# Substitutions in a nanobody against a Terasakiella ubiquinone-binding protein

The target is the ubiquinone-binding protein from Terasakiella.

Target sequence: MIREKRKLVAPYPSALLFQIAADVENYPTFLPHCIAARIKEKSPTGWRVENLYRWGPVSYKFITFAQLQPEQSIHIMADPKDRIKLDVLWKFTPIDEDQTDVFFEIGFESRIPILEKLVHAILGDIAQQTERAFLKRAEYLIKANPLA

Starting nanobody, numbered sequentially along the chain: EVQLVESGGGVVQPGRSLRLSCAASGFTFSSSYMHWVRQAPGKGLEWIGNINPAGFTLYNPSLKSLVTISRDDSTNTLYLQMNSLRAEDTAIYYCARDVINEEADVLYIDGYDSWGKGTLVTVSS

Predicted structure:
């Protein structure tokens, strides 16, 4: 499994960053390459989410399980029965009320040759673009609700 | 009616650069995923790259260092910048609109619902 890790200090509260990461059905509105995301089931152990992604010339629909620790982390994994292995982890550790240590890791593997080749080659770009999109979303939300 | 019109092709020498344009009409360009694809003589379609509404790009790994895709939503125009052109870059170049189909099968490839007649680029030594 190939992995890309990103670490940064973000000038946003951990609660806001967690809210963005947990708002999975809104991912298509700001994340690159996410076309659709729908929560199919919520349970005490996590959420079952149906996703549609467009990676270059390839579209792929798959199920993930999201496990949440409120304001701290979200761990998103592809269904073990799927032809892909996907592992996404966000961790948010507050530095103070307005700054957060952010850890982001994305891991990918696939038995589908075109997906394995393509995603393996672009996973670093995907990780960087995802991080930038999250930060841009955080800035947008703070400007929309400046008294929050 | 959706229309995509490519332009900027022609004969160029190896090692030179070329910028192609694609004029779009008949749909909301600013909300669309747009692609560049090419077809060399006697070969199938080769995906070059895409750009989403927010300006994020992905490229074919074999071409990533040679191409740049951009968009101008105020003029409904898609661009392809190609650098260090080689004889194997001789092809008809197409711009294409992404199909968005949430009811499609689990996996599909080269899903474009509209594309133009193309513009020919000939790299001649």
């Amino acid at each position: 499994m190939i992995r890309e890790k990103r670490k940064l200090v973000a000038p946003y509260p951990s609660a806001l960053l967690f809210q963005i990461a947990a708002d999975v059905e809104n991912y298509p509105t700001f994340l690159p390459h996410c076309i659709a995301a729908r929560i199919k089931e919520k349970s005490p152990t996590g959420w079952r989410v149906e996703n549609l992604y467009r990676w270059g010339p390839v579209s792929y629909k798959f199920i993930t399980f999201a496990q949440l620790q409120p304001e701290q982390s979200i761990h998103i994994m592809a269904d073990p029965k799927d032809r892909i292995k996907l592992d996404v982890l966000w961790k948010f550790t507050p530095i103070d009320e307005d700054q957060t240590d952010v850890f982001f890791e994305i891991g990918f593997e696939s038995r589908i040759p075109i997906l394995e080749k393509l995603v393996h080659a672009i996973l670093g770009d995907i990780a960087q673009q995802t991080e930038r999109a999250f930060l841009k979303r955080a800035e947008y939300l703070i400007k929309a609700n400046p008294l929050a | 009616e959706v229309q995509l019109v490519e332009s900027g092709g022609g004969v160029v020498q190896p090692g030179r650069s070329l910028r192609l344009s694609c004029a779009a009409s008949g749909f909301t360009f600013s909300s669309s995923y747009m692609h560049w694809v090419r077809q060399a003589p006697g070969k199938g379609l080769e995906w070059i790259g895409n750009i989403n509404p927010a300006g994020f790009t992905l490229y074919n790994p074999s071409l990533k260092s040679l191409v740049t895709i951009s968009r101008d939503d105020s003029t409904n125009t898609l661009y392809l910048q190609m650098n260090s052109l080689r004889a194997e870059d001789t092809a008809i170049y197409y711009c294409a609109r992404d199909v968005i189909n949430e009811e499609a099968d689990v996996l599909y490839i080269d899903g474009y619902d509209s594309w133009g007649k193309g513009t020919l680029v000939t790299v001649s030594s």

Every structure and every effect on binding described here is computed, not measured.

## 1. Y108E/G111P

The CDR3 double mutant Y108E/G111P is predicted to bind better than the starting nanobody and becomes the reference. Glutamate loses the tyrosine's packing against target S59 but keeps their main-chain hydrogen bond. Proline exchanges glycine's backbone hydrogen bond to target R54 for packing against R54 and P57, while the backbone of binder V99 now bonds to R54. Proline may also stiffen the loop, although neither substitution can be credited separately.

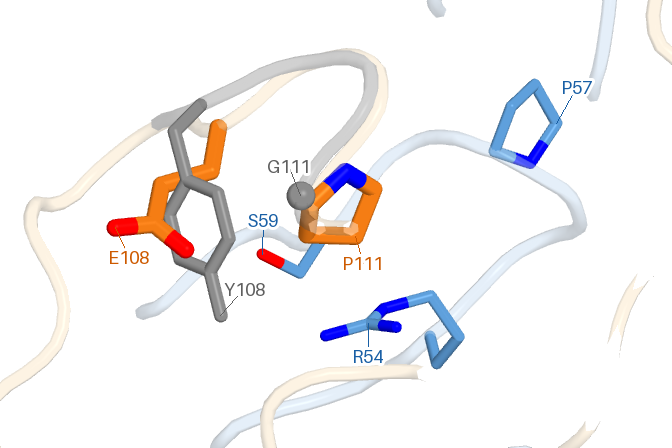
Y108E/G111P beside target R54, P57 and S59, with old side chains gray, new ones orange and target residues blue. Here and below, any dashes link polar atoms that lie close in one sampled model; the text follows the consensus of the predictions, so the two can differ.

## 2. V106E

V106E leaves predicted affinity about the same, and the reference stands. Like valine, this CDR3 glutamate lies against target Y60 and pairs with the K61 backbone. It adds a hydrogen bond to Y60 and a salt bridge to target R83, but repulsion from neighboring D82 may cancel those gains.

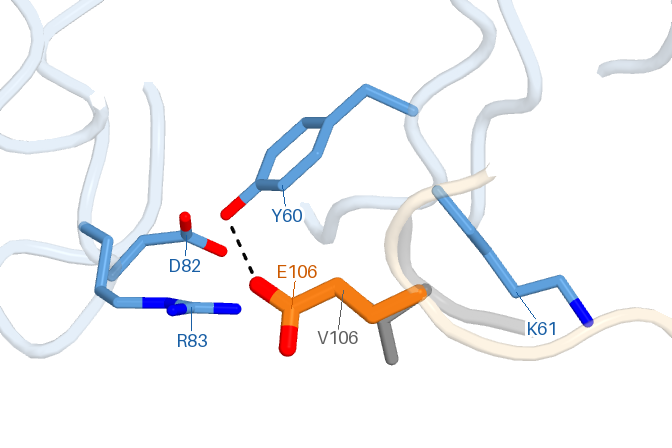
V106E with target Y60, K61, D82 and R83.

## 3. D110M

With D110M in CDR3, the modelled interaction gets stronger, and the substitution is kept. The main-chain hydrogen bond to target P57 survives, and methionine also rests against that proline, whose nonpolar ring probably suits it better than a carboxylate. Elsewhere, binder F56 gains contact with target R132 and K136, while binder T57 loses its bond to Q129.

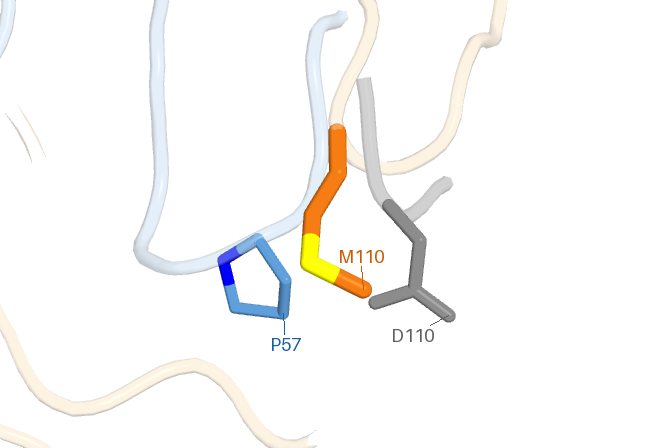
D110M next to target P57.

## 4. D98Q

D98Q is predicted to weaken binding and is dropped. At the start of CDR3, aspartate forms a salt bridge with target R54. Glutamine still touches the arginine and finds a hydrogen bond to target S59, but a neutral amide apparently cannot replace the charge pair.

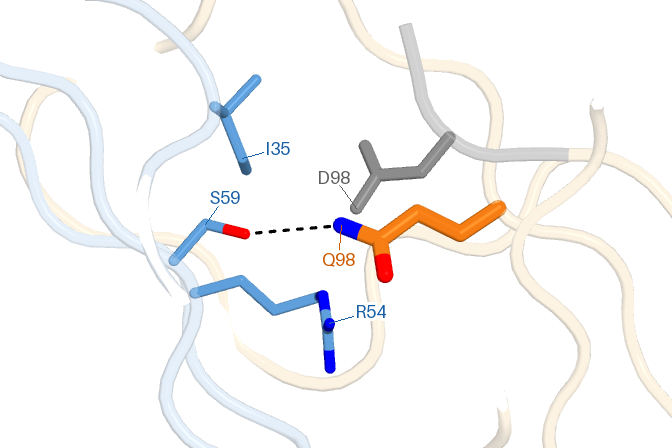
D98Q with target I35, R54 and S59.

## 5. V99E/L107T

Predicted affinity is much lower for the CDR3 mutant V99E/L107T. In the reference, V99 grazes target R54 and L107 leans on target Y60; neither replacement keeps a steady contact. Binder F56 also disengages from target R132 and K136. Losing leucine's nonpolar reach is a plausible cause, but the added charge may contribute.

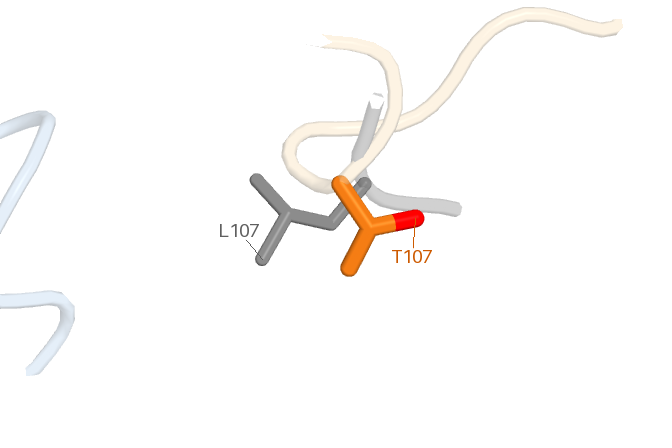
L107T, with the old binder overlaid on the new pose and no target residue near enough to draw.

## 6. Y33W

Y33W, in CDR1, is roughly level with the reference by the score and is not retained. Tyrosine contacts target P32 and I35 and hydrogen-bonds to the P32 backbone. Tryptophan gives up that bond and spreads across target P32, H33, C34 and I35, in what appears to be an even exchange.

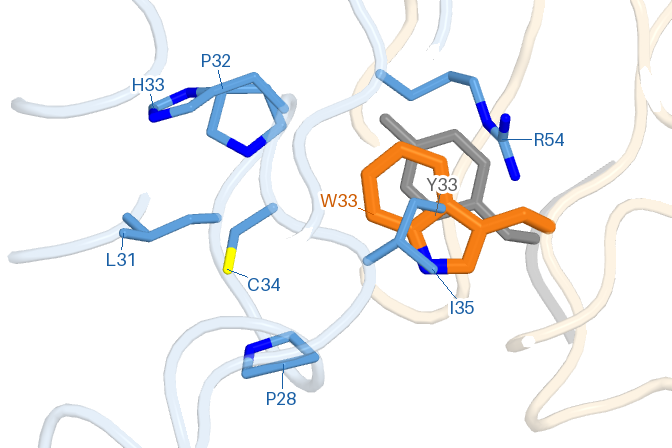
Y33W among target residues including P32, H33, C34 and I35.

## 7. D98N

The modelled interaction gets much weaker with D98N. Asparagine is nearly the same shape as aspartate and stays against target R54, but offers a hydrogen bond in place of the salt bridge. Together with D98Q, this points to the negative charge as the useful feature. The contacts do not explain why the shorter amide costs more.

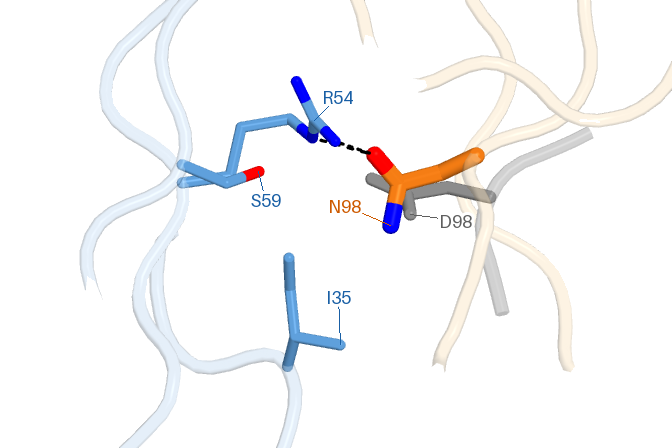
D98N with target I35, R54 and S59.

## 8. D98R/E103R

D98R/E103R is predicted to bind far worse. It reverses the charges of two CDR3 residues, one paired with target R54 and the other lightly touching target K61. Repulsion from these basic residues is a reasonable inference, but the mutant cannot be placed reliably on the target, so its contacts are unknown.

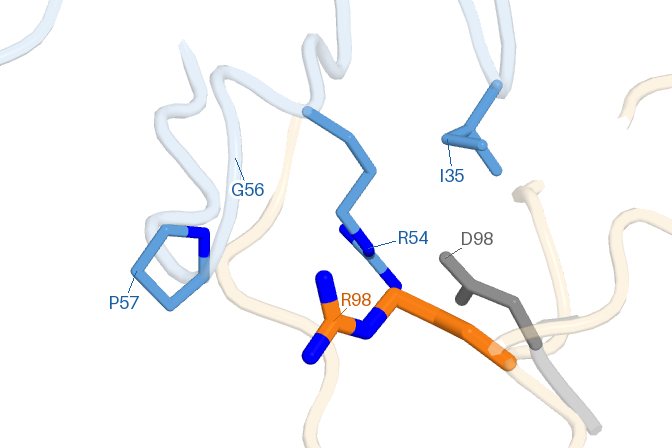
D98R, overlaid on the earlier design's pose, with target I35, R54, G56 and P57.

## 9. P53L/E108L

The mutant P53L/E108L is inferior by the score. Position 53, in CDR2, has no stable target contact with either side chain, and position 108 keeps its main-chain bond to target S59. Neither leucine thus finds a surface to cover. Binder F56 loses target K136 and binder P111 loses S59, suggesting an indirect effect of either substitution or both.

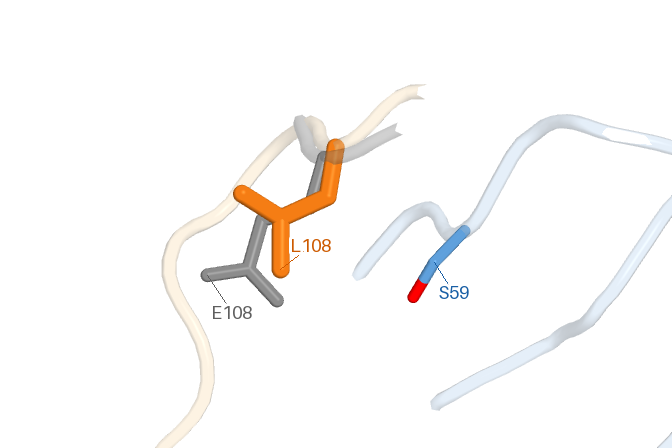
E108L beside target S59.

## 10. A104G/V106E

A104G/V106E is predicted to strengthen binding and gives the new reference. The backbone hydrogen bond of position 104 moves from target K61 to R38. Position 106 leaves target Y60 and the K61 backbone to form a salt bridge with K61, despite the like charge of target E50 nearby.

The surrounding CDR3 changes partners too. Binder E108 loses its bond to target S59, and binder L107 moves from Y60 onto target A36, A37, R38, E50 and L52. Since V106E alone is neutral in an earlier reference, glycine's flexibility may permit this arrangement, but A104G is never tested alone.

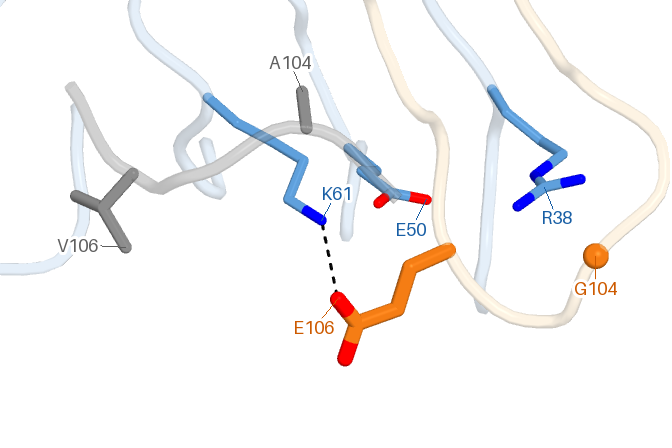
A104G/V106E with target R38, E50 and K61, the old binder overlaid on the new pose.

## 11. E106I/L107N

For E106I/L107N, predicted affinity is far lower. The pose shifts, and isoleucine settles against target Y60, I112 and L115 in place of the K61 salt bridge. Asparagine holds none of leucine's contacts around target A36 and L52. The new hydrophobic patch seems poor compensation for these combined losses.

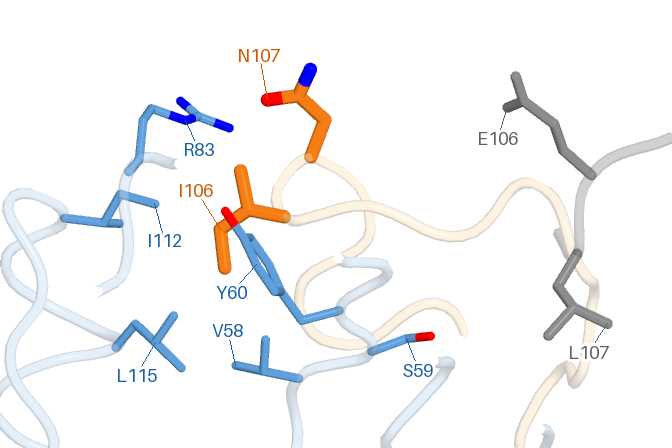
E106I/L107N near target Y60, I112 and L115, the old binder overlaid on the new pose.

## 12. F56Y

The CDR2 substitution F56Y makes the modelled interaction weaker. Both rings contact target F30 and A133, but tyrosine picks up P32 while losing R132 and K136. The extra hydroxyl gains no hydrogen bond and may push the ring away from those long helical side chains.

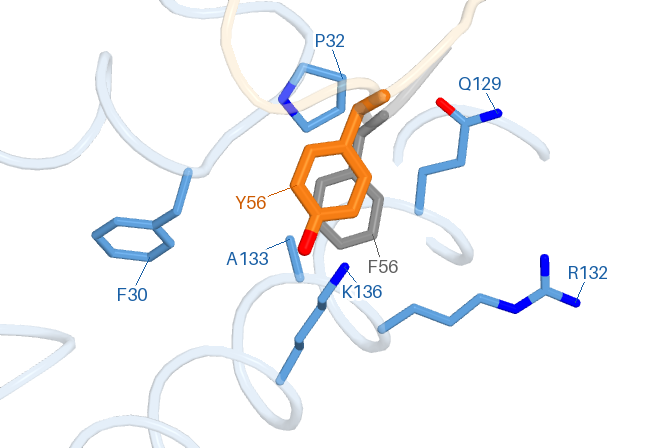
F56Y with target F30, P32, Q129, R132, A133 and K136.

## 13. E108M

E108M is predicted to bind worse. In the reference, this CDR3 glutamate only brushes target L52. Methionine restores the main-chain bond to target S59, while binder D105 loses its backbone bond to target R38. The substitution may disturb the rearranged loop; like leucine earlier, methionine finds no packing of its own here.

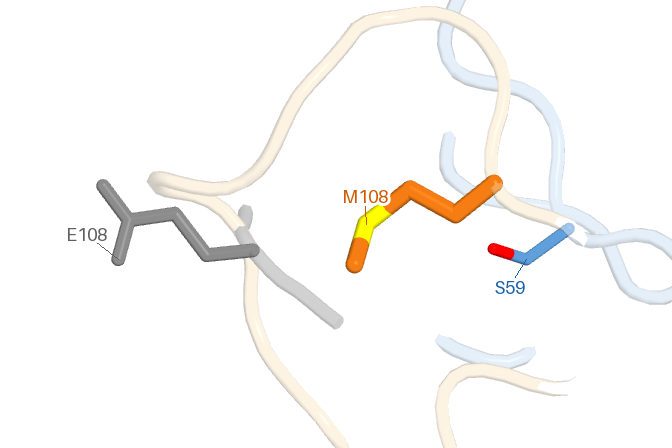
E108M beside target S59, the old binder overlaid on the new pose.

## 14. L107N/P111Q

L107N/P111Q is far inferior by the score. In a shifted pose, asparagine abandons leucine's site around target A36 and L52, touching Y60 and pairing with the S59 backbone instead. Glutamine loses proline's slight contact with target R54 and S59. Every mutant replacing L107 fares much worse, which suggests that leucine matters, although each carries a second substitution.

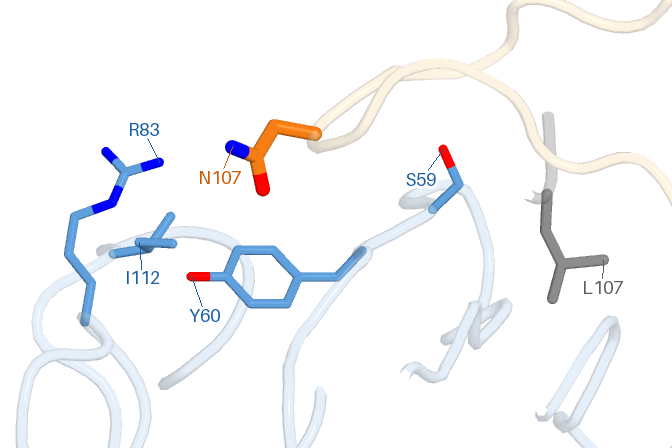
L107N with target S59, Y60, R83 and I112, the old binder overlaid on the new pose.

## 15. N52L

N52L, in CDR2, is predicted to weaken binding greatly. Asparagine hydrogen-bonds to the backbone of target L31, which a leucine side chain cannot do; it lies against target P32 and H33 instead. Binder Y33, H35 and F56 also lose contacts with target C34, R54 and R132, respectively, so the small polar residue probably helps position its neighbors.

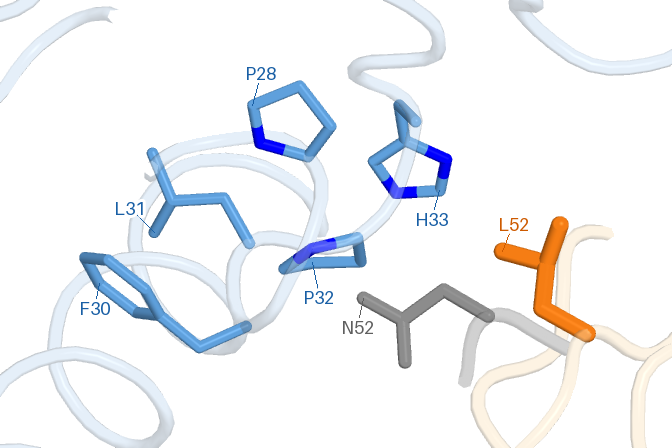
N52L with target P28, F30, L31, P32 and H33.

## The final design and the target's preferences

The best design carries A104G/V106E/Y108E/D110M/G111P, all in CDR3. Its predicted affinity is far higher than that of the starting nanobody, and its interface is modelled with confidence.

Final sequence: EVQLVESGGGVVQPGRSLRLSCAASGFTFSSSYMHWVRQAPGKGLEWIGNINPAGFTLYNPSLKSLVTISRDDSTNTLYLQMNSLRAEDTAIYYCARDVINEEGDELEIMPYDSWGKGTLVTVSS

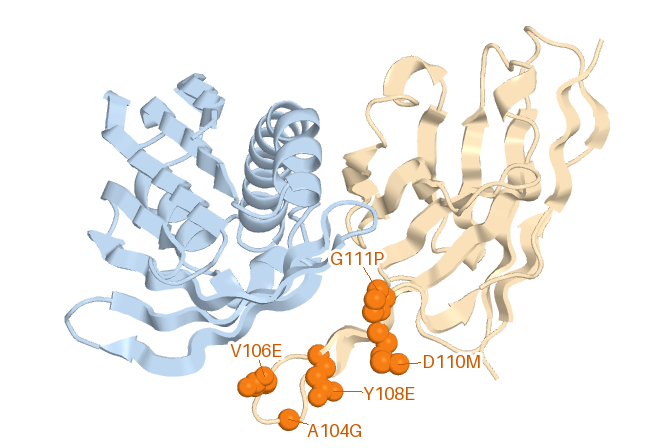
The final complex, with the target pale blue, the binder pale orange and side chains that differ from the start as orange spheres.

The predictions favor an acidic side chain at binder position 98 opposite target R54, a small hydrogen-bonding amide at 52 for the target L31 backbone, and phenylalanine at 56 against target F30, R132, A133 and K136. Binder position 33 accepts either tyrosine or tryptophan. Binder W47, L58, P61, I100 and I109 supply further packing, and K64 pairs with target D125, though none of these is varied.

In CDR3, the favored combination has glycine at 104, glutamate at 106 facing target K61, and leucine at 107 on the target strands around A36 and L52. E108, M110 and P111 come from earlier predicted gains but make little direct contact in the final pose.

The predictions disfavor neutralizing binder D98, adding a hydroxyl to F56, and placing leucine at 52 or methionine at 108. On the less direct evidence of double mutants, they also disfavor small polar residues at 107.